# Side-chain chemistry of a minibinder against an Alicyclobacillus monooxygenase

The site on the antibiotic biosynthesis monooxygenase from Alicyclobacillus posed a problem of mixed chemistry. Aromatic rings, leucines and prolines lay among charged side chains, and a binder had to cover oily surface without stranding charges away from water. All structures and outcomes here were computed, and none was tested experimentally.

Target sequence: MYVVHSTIQVPMEWIDDVIALYRQRSRLVDHWPGFVSFALLQNEHRTGELTIQLVWQSKAHYLAWVQSDDFRRVHEREEALVAQGFPHPRPLVRKYEVVAT

Starting 77-residue binder: NEEENEELNVMINVSEYYLDKYSKELGPLKKLLKRILKRLKKITDPKEMEKKKMMLFIVMSDAASHVPGFPLDFFLQ

Each candidate was made from the running best, initially the starting design. Mutated positions always belong to the binder.

## Helix 3 and its flanking contacts

The first candidate combined L to R at position 32, L to N at 56 and I to F at 58. L32 had rested against target A20 and L21, and L56 against target F86, while I58 had grazed target L21 and P89. Predicted affinity worsened sharply. No reliable pose emerged; replacing two leucines with polar residues plausibly cost hydrophobic contact, but no mutation was isolated.

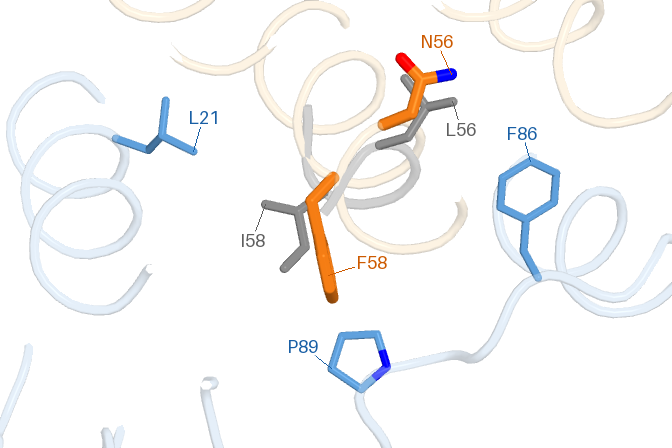
I to F at 58 and L to N at 56, overlaid on the earlier pose near target L21, F86 and P89, with old side chains gray, new ones orange and target residues blue. Only one of the repeated predictions is pictured each time, with dashes for its possible hydrogen bonds; the discussion ignores those that don't recur across predictions.

S to N at position 61 altered a serine hydrogen-bonded to target E78. The candidate was predicted to associate about as readily as the running best and was not kept. N61 only brushed target V74, R77 and E78, suggesting that the original bond was dispensable.

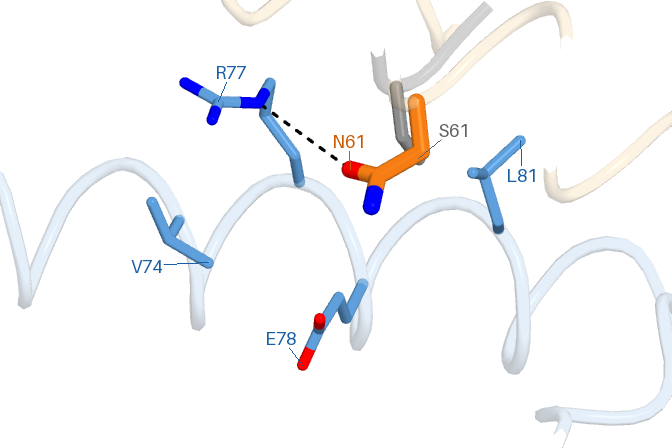
S to N at 61, near target V74, R77 and E78.

F to I at position 57 replaced a ring seated among target E78, L81, F86, H88 and P89. The computed outcome for binding was a decline. The binder could not be placed with confidence; isoleucine was probably too small to fill the ring's space.

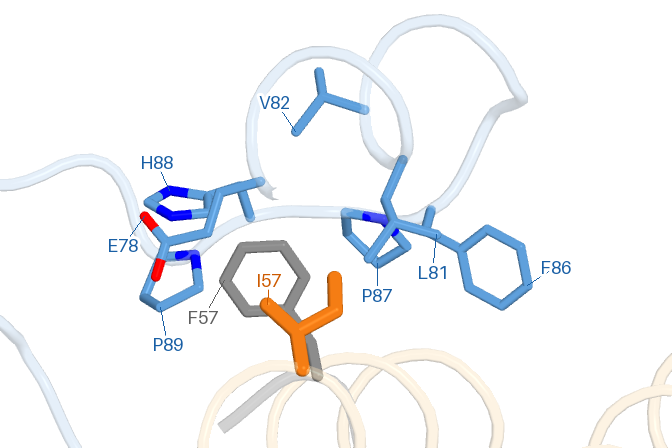
F to I at 57, near target L81, F86 and P89.

The next candidate carried F to Y at position 57, A in place of I at 58, and P to Q at 68, where the loop proline had skimmed target R73 and R77. The predicted effect on binding was strongly unfavorable. The pose was uncertain, and burial of the tyrosine hydroxyl was only one possible cause.

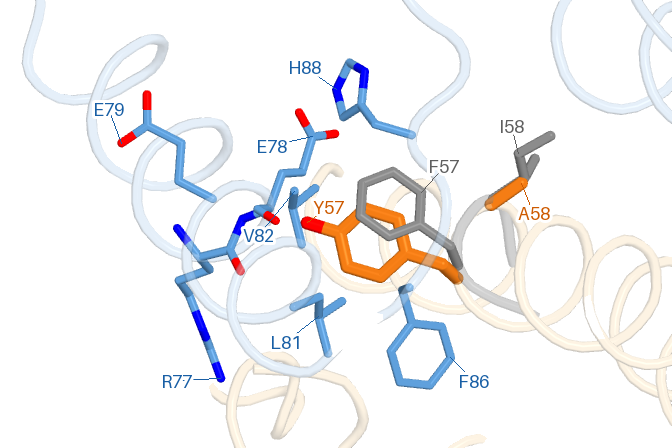
F to Y at 57 and I to A at 58, overlaid on the earlier pose near target E78, L81 and F86.

M to S at position 11, L to Q at 29 and H to P at 66 came together. M11 had touched target F86, L29 had hydrogen-bonded through its backbone to target Q24, and H66 had bonded to the target backbone at Q24 and S26. The modelled grip was about as tight as before, and the running best stood. The pose shifted: Q29 bonded to the Q24 backbone, while S11 and P66 made no lasting contact, so these sites appeared tolerant.

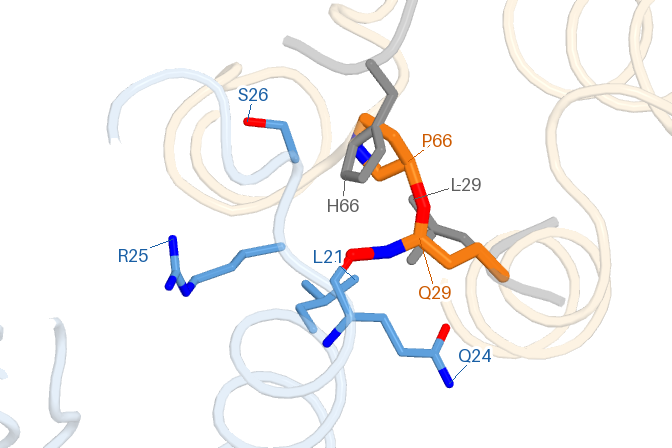
H to P at 66 and L to Q at 29, near target Q24, R25 and S26.

## The target's prolines and nearby side chains

M to R at position 54 was paired with L to F at 72. M54 had lain against target P11 and P89, and L72 against target R77. In predicted binding, the candidate was severely impaired. No dependable pose was available to separate the two effects.

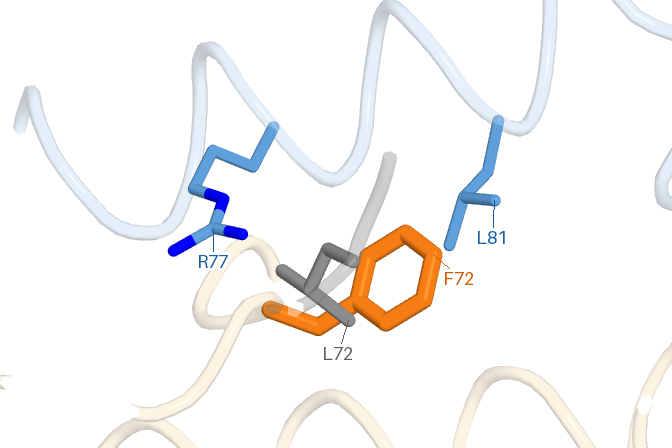
L to F at 72, overlaid on the earlier pose near target R77 and L81.

M to R at position 54 was then tried alone, between the same prolines. Predicted affinity again worsened greatly, with no trustworthy pose. Arginine thus sufficed for the loss, probably because proline rings offered nothing to compensate a buried charge.

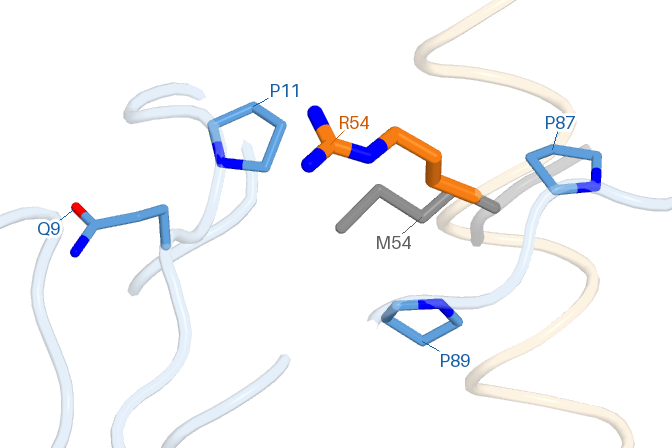
M to R at 54, near target P11 and P89.

F to D at position 57 accompanied D to E at 73, changing the ring beside target L81 and F86 and a salt bridge to target R77. This candidate was expected to associate far less readily. Its placement was unresolved, but a carboxylate in the ring's largely nonpolar seat seemed the likelier cause.

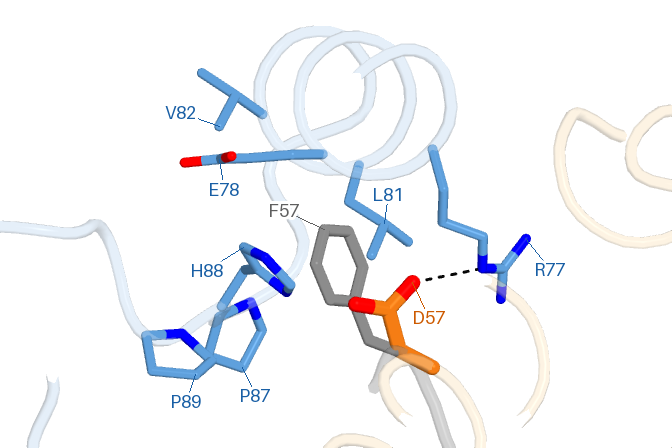
F to D at 57, near target E78, L81 and P89.

Another candidate joined P to Y at position 28, I to M at 36 and K to E at 51. P28 had grazed target Q24, I36 had nestled against target W14, D17 and L21, and K51 had touched target P11 and formed a salt bridge with target E13. The computed outcome was a steep decline in binding. Repulsion between binder E51 and target E13 was plausible, though no reliable pose supported it.

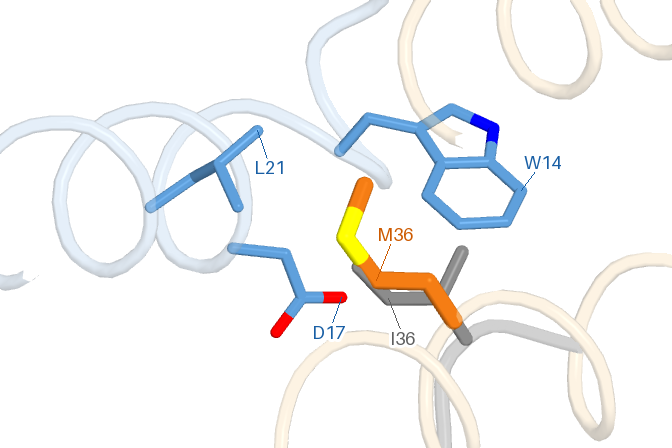
I to M at 36, near target W14, D17 and L21.

K to R at position 51, I to E at 58 and H to T at 66 changed the residues facing target E13, L21 and S26, respectively. The predicted effect on binding was highly unfavorable, and the starting design remained the running best. The pose was unsettled; a charge near target L21 and P89 may have been costly.

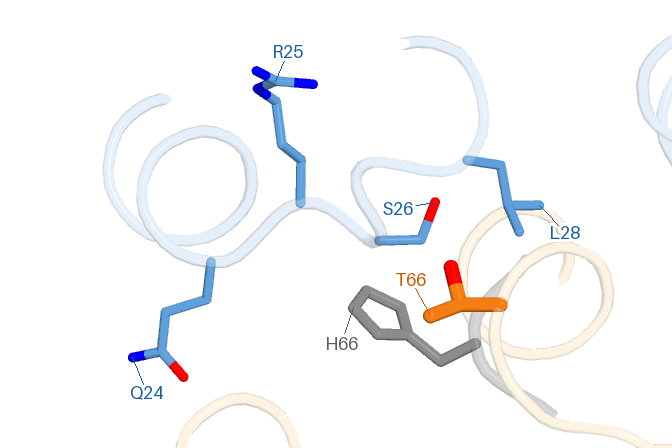
H to T at 66, overlaid on the earlier pose near target Q24, R25 and S26.

## The C-terminal end of helix 3

Y to K at position 17, S to N at 61 and S to D at 65 were made together. Y17 had no steady partner, S61 had bonded to target E78, and S65 had lightly met target S26, L28 and V74. The modelled grip was much tighter, and this candidate became the running best. D65 formed a salt bridge with target R77, N61 hydrogen-bonded to the same arginine, and K17 made no steady contact. Since N61 alone had changed little, the new charge pair probably mattered most, perhaps with the asparagine's help.

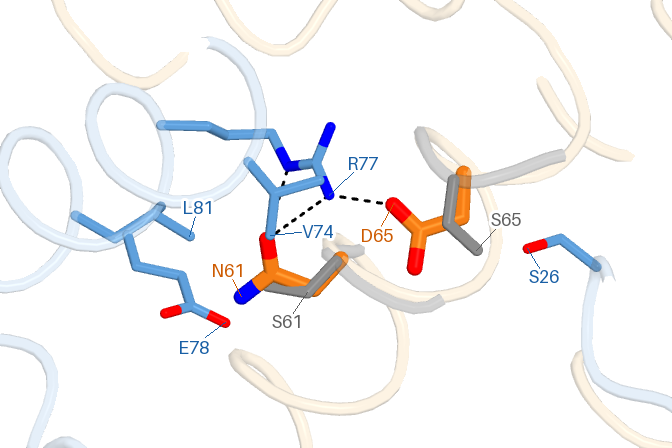
S to N at 61 and S to D at 65, near target R77 and E78.

M to I at position 54, N to G at 61 and D to S at 65 altered the contact with target P11 and P89 and both new links to target R77. Predicted binding was impaired, and the candidate was dropped. I54 touched target P87 instead, and neither G61 nor S65 held the arginine; either loss could have contributed.

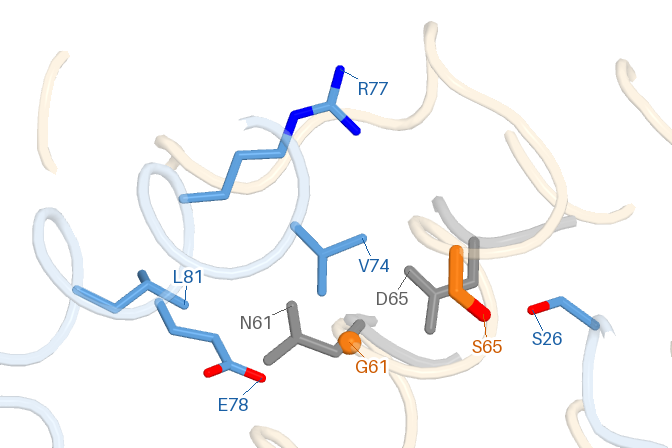
D to S at 65 and N to G at 61, near target V74, R77 and E78.

D to S at position 62 replaced an aspartate in marginal contact with target L21. Predicted affinity improved, and the mutation was carried forward. S62 touched the leucine just as lightly, so contacts did not explain the gain; removing a charge beside nonpolar surface may have lowered the cost of shedding water.

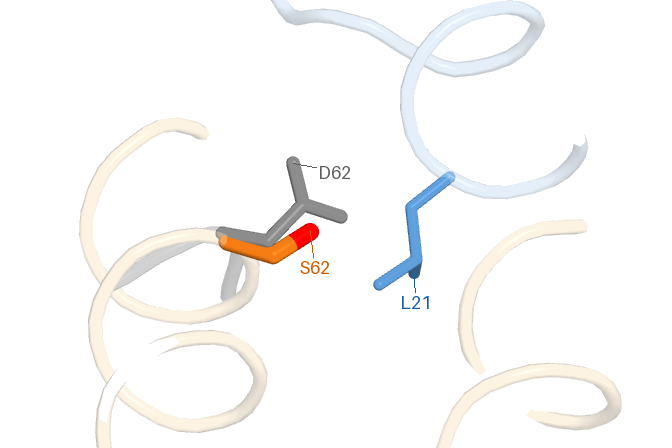
D to S at 62, near target L21.

D to S at position 65, alone this time, changed the salt-bridge partner of target R77. The candidate was predicted to associate less readily and was set aside. S65 only grazed target S26 and L28, and binder N61 switched its hydrogen bond to target E78. New backbone bonds from binder P68 and F70 to the arginine apparently could not replace the charge pair.

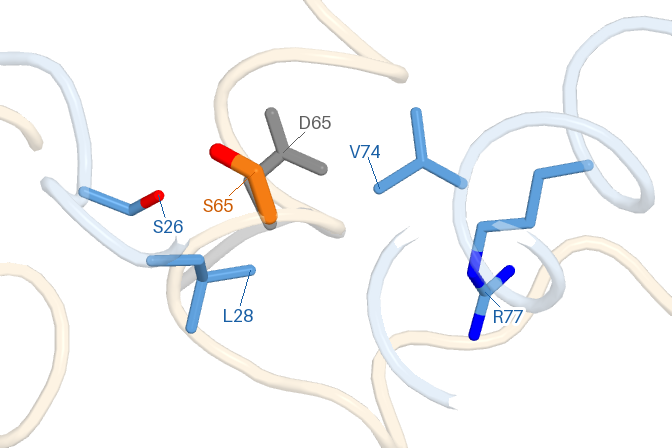
D to S at 65, near target S26, L28 and R77.

## Positions along the three helices

N to D at position 13 came with M to F at 54. N13 had no lasting target contact, whereas M54 had sat against target P11 and P89. The computed outcome for binding was an improvement, and both mutations were kept. F54 retained both prolines and added target V10, while D13 found no partner. A ring pressed against prolines was the likelier source of the gain, although it was not tested alone.

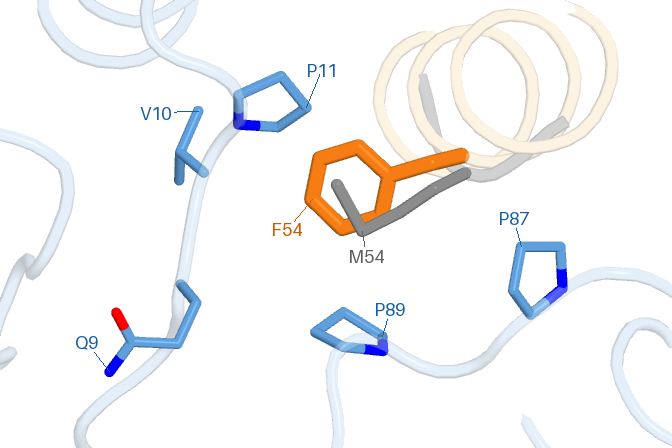
M to F at 54, near target V10, P11 and P89.

K to S at position 51, I to Y at 58 and D to Y at 65 followed. K51 and D65 had formed salt bridges with target E13 and R77, respectively, and I58 had brushed target L21. The predicted effect on binding was markedly unfavorable, and none was retained. S51 hydrogen-bonded to target E13 and W14, Y58 met target Y22 and P89, and Y65 met target L28 and V74. The added packing apparently did not repay the lost salt bridges.

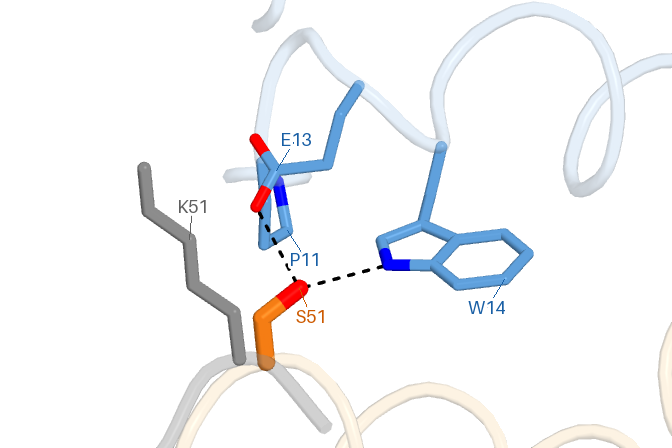
K to S at 51, near target P11, E13 and W14.

K to E at position 31 reversed a charge that had no regular contact with the target. The modelled grip was essentially no tighter or looser, and the running best stood. E31 also lacked a partner, consistent with a position facing solvent.

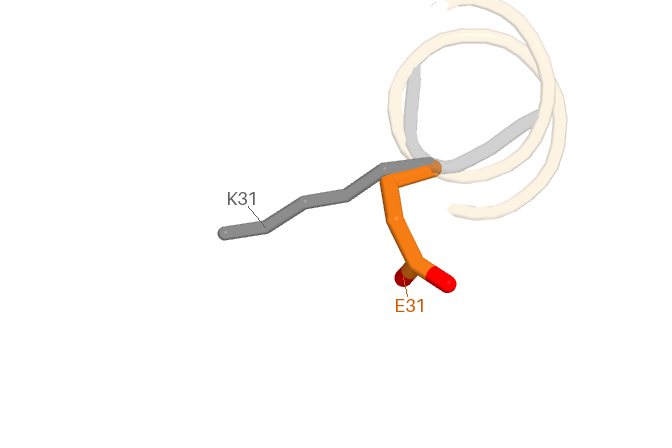
K to E at 31, with no target residue near enough to draw.

## The whole interface

The best design overall carried D13, K17, F54, N61, S62 and D65. It had a confidently modelled interface and was predicted to bind far better than the start.

Final sequence: NEEENEELNVMIDVSEKYLDKYSKELGPLKKLLKRILKRLKKITDPKEMEKKKFMLFIVMNSAADHVPGFPLDFFLQ

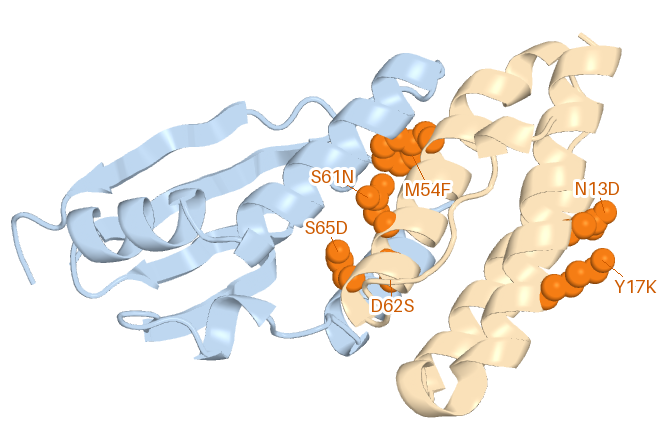
The final complex, with the target pale blue, the binder pale orange and side chains differing from the start as orange spheres.

The predictions favored a hydrophobic center bordered by matched charges. On the binder, that meant phenylalanine at 57 against target L81 and F86, a nonpolar residue at 54 (probably best as phenylalanine) between target P11 and P89, and aspartate at 65 facing target R77, with N61 alongside. Serine was preferred to aspartate at 62. Binder L32, I36 and L56 supplied further packing, and R39 and K51 paired with target D17 and E13, although none of these was tested alone. The predictions disfavored arginine at 54, a smaller side chain at 57 and loss of the acid at 65. Every candidate that replaced binder I58 also fared much worse, though always in company with other mutations.